Designing a nanobody against a halobacterial metal-binding protein

Our target was a metal-binding protein from Halobacteria, or possibly one domain of it: MQKTELIHLHDLLGTVSTDLYEEGTLATDDLSAYRDLGTSPMSIRGSRADHEAAVIELADALAGAIESDRGDASTSEPHEDAESPVTA

Our binder was a nanobody, which began as: EVQLVESGGGLVQPGGSLRLSCAASGFNLDLGYAIHWVRRAPGKGEELVARIAPFYRDTYYADSVKGRFTISADISKNTAYLQMNSLRVEDTAVYYCARSKSSLAYTVPELRGGHWGQGTLVTVSS

Backbone model:
């Protein structure tokens, strides 16, 4: 992927993250690793590799947030069993 | 409802300073939004002057204002600011703030249809 294409993808993923914040799916702390990279879509002087790393980290964070949200809806444990003592 | 309200415009002499404010409501500046300052001078089209994306801690300035203008934001007040120093007669314009989700929105047509303030007049004159 060309650097220009990576920058546009980076910006698109940033826009998705804003939508997920507003929906409550994503929290600020979910993006701390991404933010620590220090590369934003505006980092025109950043290298291709910088933008690629930012895209991967942001995509991973977004996927994790979405998966956790779905997991909350589906997560269940076997409840206390209905085992009864078998009596004669 | 999303609203942007500019203030701080006025009359100032060349070489003077002025600070504009863009108070935002209906959304948080702490999210992935960008705030843009756009100016319209008499007889000219609209010019994108500066931009800030507070989440990314990124700023952008048009070449015509670099070194003289500084954009900033105060998240606790949900407000963006444009500090204008070393003002010149050609800086005379109505200044608007506008919002976008894309950090790559560098032109006024890309902001059209989005949320804009009502504008504040800055006049630089002897």
């Amino acid at each position: 992927m060309q650097k220009t294409e990576l920058i546009h993808l980076h910006d698109l993923l940033g826009t998705v993250s804003t939508d997920l914040y507003e929906e409550g799916t994503l929290a600020t702390d979910d993006l701390s690793a991404y933010r620590d990279l220090g590369t934003s879509p505006m980092s025109i002087r950043g290298s291709r590799a910088d933008h690629e790393a930012a895209v991967i980290e942001l995509a991973d964070a977004l996927a994790g947030a979405i998966e956790s949200d779905r997991g909350d809806a589906s997560t269940s444990e076997p409840h206390e069993d209905a085992e009864s003592p078998v009596t004669a | 409802e999303v609203q942007l309200v500019e203030s701080g415009g006025g009359l100032v002499q060349p070489g003077g300073s002025l600070r504009l404010s863009c108070a935002a409501s209906g959304f948080n500046l702490d999210l992935g939004y960008a705030i843009h300052w756009v100016r319209r001078a008499p007889g000219k089209g609209e010019e994108l002057v500066a931009r800030i994306a507070p989440f990314y801690r990124d700023t952008y300035y048009a070449d015509s204002v670099k070194g003289r203008f500084t954009i900033s934001a105060d998240i606790s007040k949900n407000t963006a600011y444009l500090q204008m120093n070393s003002l010149r007669v050609e800086d005379t314009a109505v200044y608007y703030c506008a919002r976008s989700k894309s950090s790559l929105a560098y032109t006024v047509p890309e902001l059209r249809g989005g949320h804009w303030g009502q504008g504040t007049l800055v006049t630089v004159s002897s």

The site combined a helical face, carrying target D11, T18, D19, Y21 and E22, with the stretch from target L31 to the loop around M42. The binder's CDR1 lay against target T18, Y21 and E22, its CDR2 covered Y34, R35 and the loop, and its CDR3 reached toward D11 and D19. Numbering is sequential along each chain and follows no antibody scheme.

All structures and outcomes here were computed rather than measured, so real binding may differ. Each candidate was built on the parent sequence, meaning the best design so far, and its mutations were kept only if it did better.

We begin with Y56L, for which predicted binding to the target was lower. In CDR2, the tyrosine had rested against target Y34, S40 and P41. With leucine, the binder could not be placed reliably, suggesting that this patch needed the broad ring.

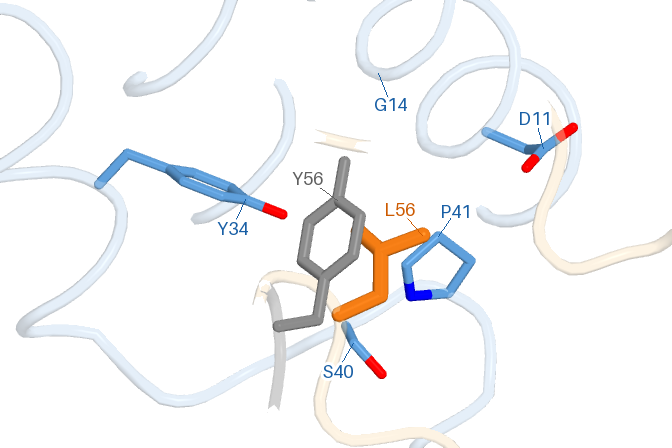
Binder Y56L near target Y34, S40 and P41, with the old side chain gray, the new one orange and target residues blue. In every panel, a dashed line is a polar contact in that particular model; the text goes by what most predictions agree on, which may be fewer bonds.

Taken alone, L104K was expected to bind less tightly than the parent sequence. This CDR3 leucine had touched target I7, H8 and D11. Lysine might have paired with the aspartate, but no dependable binding arrangement emerged, perhaps because nonpolar contact mattered more.

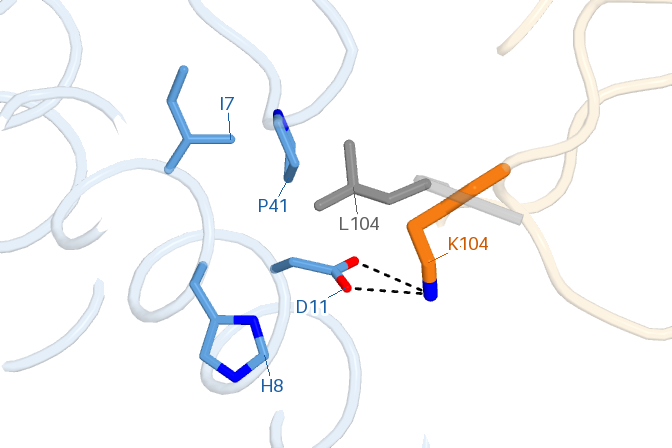
Binder L104K beside target I7, H8, D11 and P41.

With F55H and Y56T together, modelled binding weakened. Binder F55 had lain against target L31, Y34 and R35, next to the patch under binder Y56. Both replacements offered less nonpolar surface and the complex became uncertain, but we cannot divide the blame.

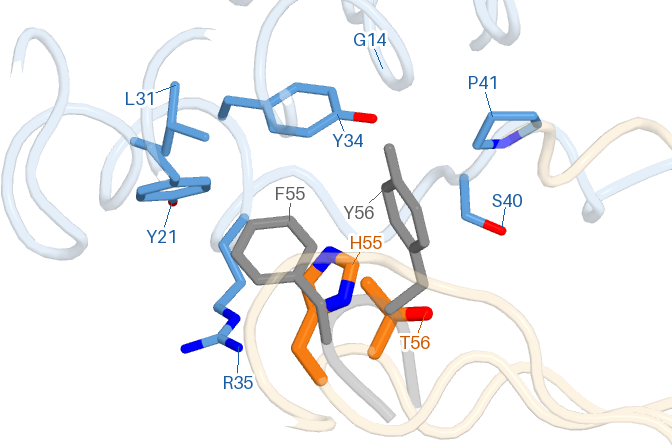
Binder F55H and Y56T, overlaid on the earlier pose, near target L31, Y34, R35 and P41.

Were the binder to take on Y56K, the predicted result would be a large loss of binding. A flexible, charged chain replaced the ring against target Y34 and P41, and no convincing pose remained. That again pointed to a need for aromatic packing.

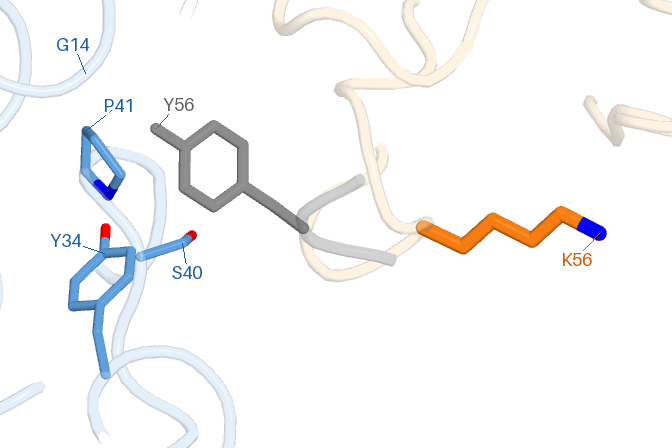
Binder Y56K, overlaid on the earlier pose, near target Y34, S40 and P41.

For R57W with K101Y, computed binding was lower. The first mutation removed a positive charge near target R35, which might have helped. The second removed the lysine that touched target T15 and formed a salt bridge with D19. Without a trustworthy pose, the cause stayed open.

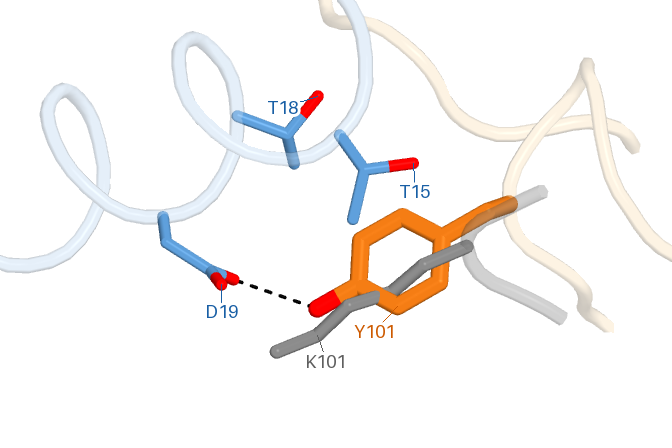
Binder K101Y beside target T15, T18 and D19.

On its own, L31Y was predicted to bind far more tightly than the parent sequence. The CDR1 leucine had leaned on target Y21. Tyrosine kept that contact, spread across target S17, T18 and L31, and hydrogen bonded to S17, while binder D30 gained a hydrogen bond to target Y21. A ring with a polar tip apparently suited this mixed surface. Although some contacts with target M42 were lost, this became the parent sequence.

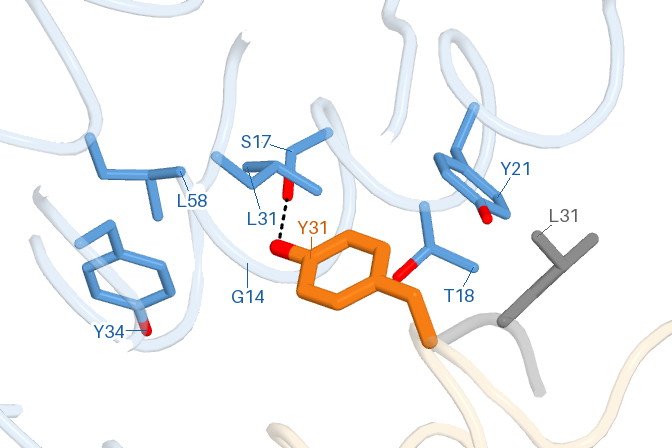
Binder L31Y among target S17, T18, Y21 and L31.

With K101R, predicted binding held steady. Arginine preserved the salt bridge to target D19 and shifted its packing from T18 to T15. Either positive side chain seemed to serve, and the parent sequence kept its lysine.

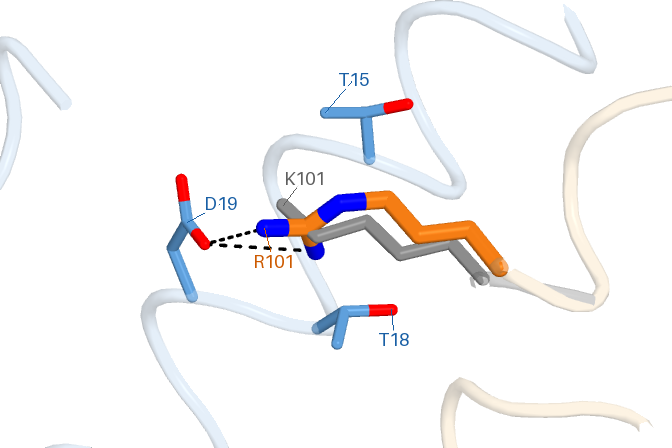
Binder K101R beside target T15, T18 and D19.

Adopting N28S and Y31L would, by the prediction, bring a large loss of binding. Binder position 28 made little contact before or after. Leucine 31 touched target Y21 and T28 but gave up S17, T18 and L31, making the reversion the likelier cause.

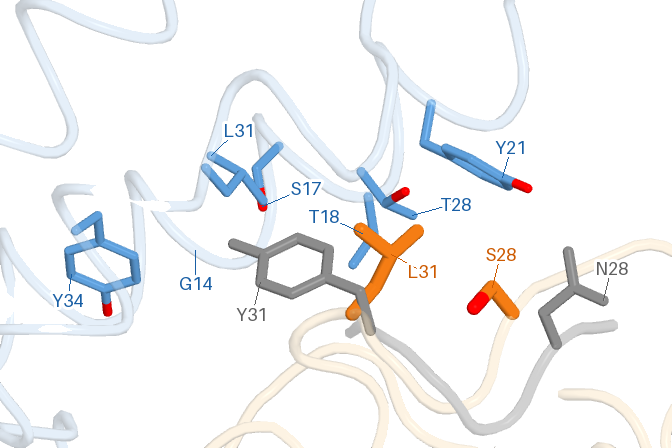
Binder N28S and Y31L near target S17, T18, Y21 and T28.

For Y33D, expected binding was lower. This CDR1 tyrosine had lain against target T18 and E22 and hydrogen bonded to E22. Aspartate surrendered those contacts and put a negative charge beside that glutamate. A new salt bridge from binder R99 to target E22 evidently did not compensate.

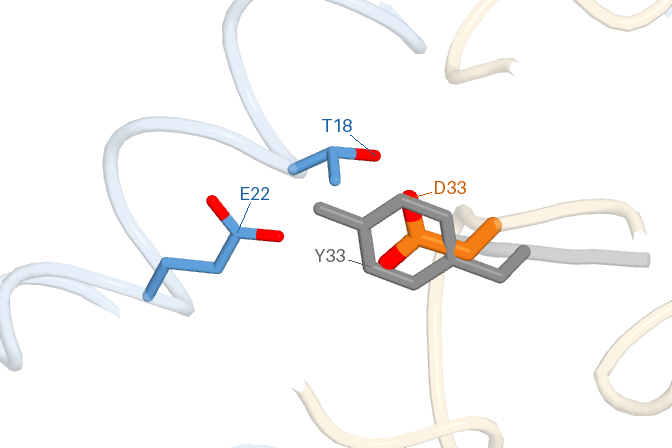
Binder Y33D beside target T18 and E22.

The candidate carrying Y33R and A105L was predicted to bind about as tightly as the parent sequence. Arginine 33 only grazed the helix, whereas leucine 105, replacing an alanine that hardly reached target M42, settled against D11 and P41, with a backbone hydrogen bond to D11. A loss and a gain may have cancelled, and neither mutation was kept.

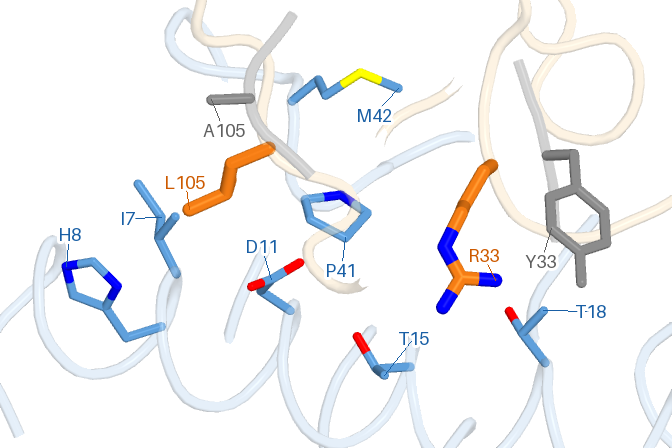
Binder Y33R and A105L near target D11, T15, T18 and P41.

With Y31L and L104H, modelled binding weakened sharply. Binder L104 had by now been only brushing target D11 and M42, and histidine added hydrogen bonds to D11 and T15. Those gains were probably outweighed by losing the tyrosine's hold on target S17 and T18.

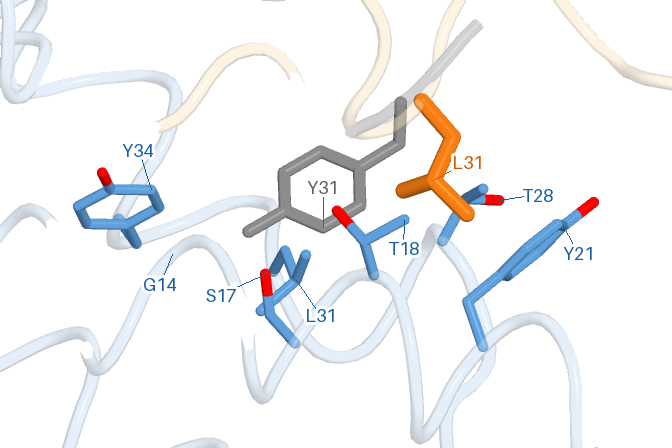
Binder Y31L near target S17, T18, Y21 and T28.

Were the binder to take on D58G, we would expect a loss of binding. This CDR2 aspartate had only skimmed target S40, and glycine made no lasting contact, so direct contacts explained little. Glycine may have loosened the loop, since binder Y56 also lost touch with target T39.

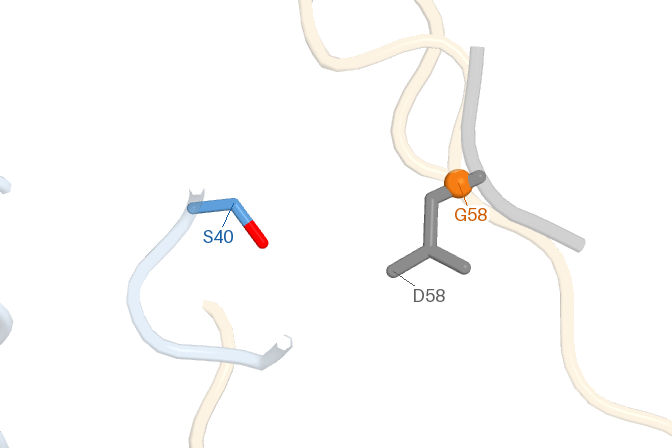
Binder D58G beside target S40.

For Y31L with K101R, predicted binding was much lower. Leucine again abandoned target S17 and T18, and this time arginine 101 made no salt bridge to target D19. Because K101R alone had been neutral, the missing tyrosine was the stronger suspect.

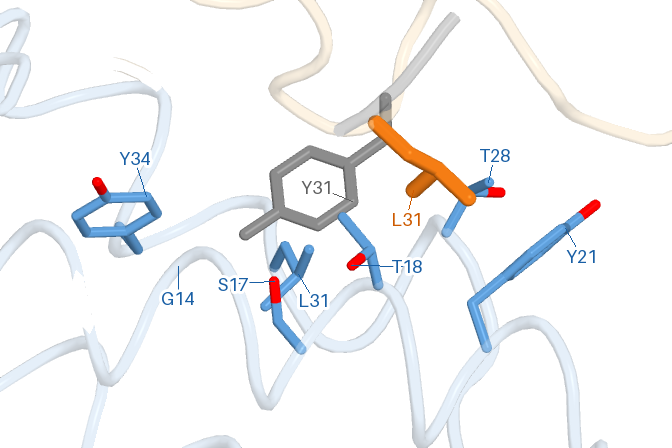
Binder Y31L with target S17, T18, Y21 and L31.

Taken together, K101R and L104P were expected to give tighter binding than the parent sequence. Where leucine had made only glancing contact, proline nestled against target I7, D11 and P41, and its ring may have steadied CDR3. Arginine touched target T15 without bridging to D19. Since K101R alone had changed little, proline probably supplied the gain. Both mutations were carried forward.

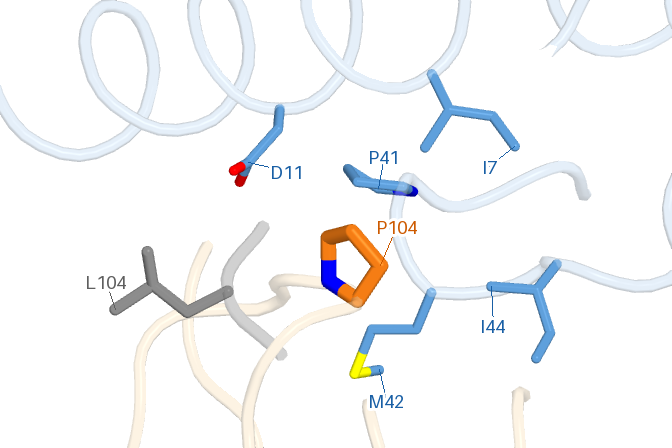
Binder L104P, with the old binder overlaid on the new pose, near target I7, D11 and P41.

With Y31K and P104Y, computed binding fell steeply. The pair removed both the ring spanning target S17 to Y21 and the compact proline against target I7 and P41. The binder had no reliable placement, and either change could have been responsible.

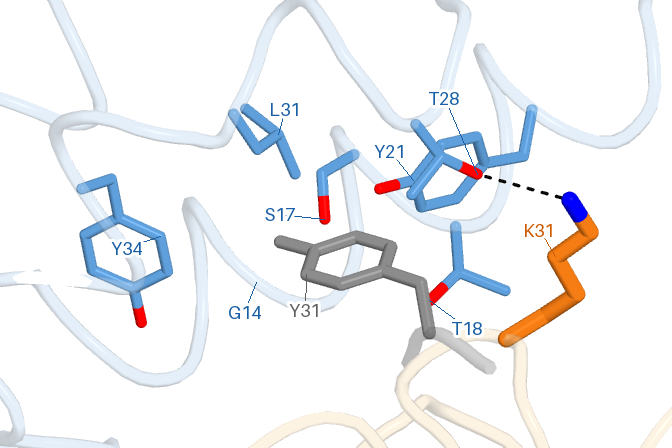
Binder Y31K near target S17, T18, Y21 and Y34.

Taking on F55K would mean a large predicted loss of binding. Phenylalanine had covered target L31, Y34 and R35, while lysine found no stable partner and the binder shifted to another pose. A positive charge presumably fitted poorly on a nonpolar patch bordered by arginine.

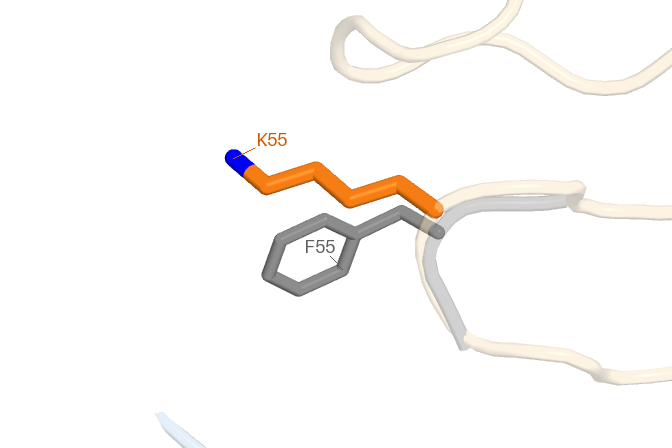
Binder F55K, with the old binder overlaid on the new pose and no target residue close enough to draw.

For Y33R with R57K, modelled binding was lower. Arginine 33 kept contact with target T18 and formed salt bridges with D19 and E22, while position 57 had no steady contact either way. However, binder R101 lost target T15, and binder P104 lost target D11 and P41. The new charge pairs may have come at the expense of CDR3 packing.

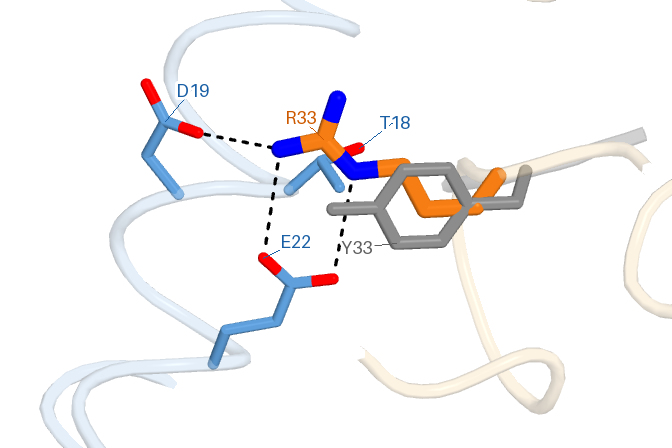
Binder Y33R beside target T18, D19 and E22.

By itself, A53L was predicted to bind more tightly than the parent sequence. The CDR2 alanine had scarcely reached target M42, whereas leucine lay against it. The longer nonpolar chain probably filled space beside the methionine, and the mutation was kept.

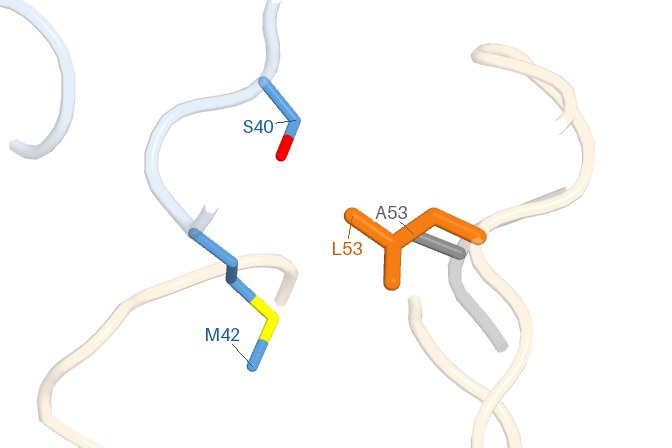
Binder A53L beside target S40 and M42.

That left our best design, which carried L31Y, A53L, K101R and L104P and had a confidently modelled interface, with predicted binding far better than at the start: EVQLVESGGGLVQPGGSLRLSCAASGFNLDYGYAIHWVRRAPGKGEELVARILPFYRDTYYADSVKGRFTISADISKNTAYLQMNSLRVEDTAVYYCARSRSSPAYTVPELRGGHWGQGTLVTVSS

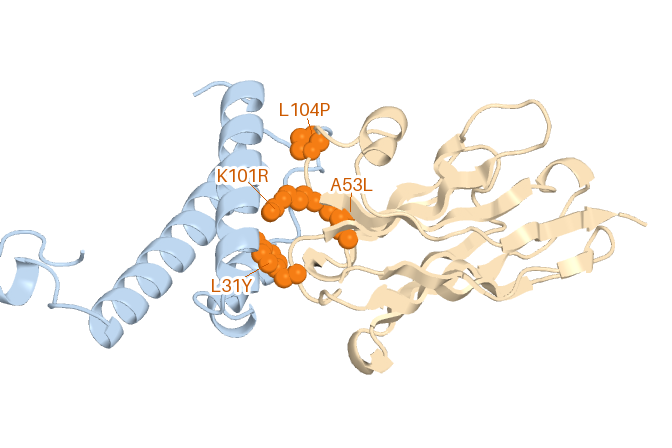
The final complex, with the target pale blue, the binder pale orange and the side chains from L31Y, A53L, K101R and L104P as orange spheres.

So what did this target want from a binder? Above all, the predictions favored aromatic side chains: binder Y31 across target S17, T18 and Y21, binder F55 on target L31, Y34 and R35, and binder Y56 along target Y34 and the loop through P41. Around those, they favored tyrosine at binder position 33 beside target E22, leucine at 53 against target M42, and proline at 104 against target D11 and P41. Either lysine or arginine served at 101, near target D19.

The predictions argued against trading those rings for smaller or charged side chains, placing an acid beside target E22, or putting lysine at binder position 104 or glycine at 58. Extra salt bridges and hydrogen bonds did not ensure better predicted binding when packing was lost elsewhere.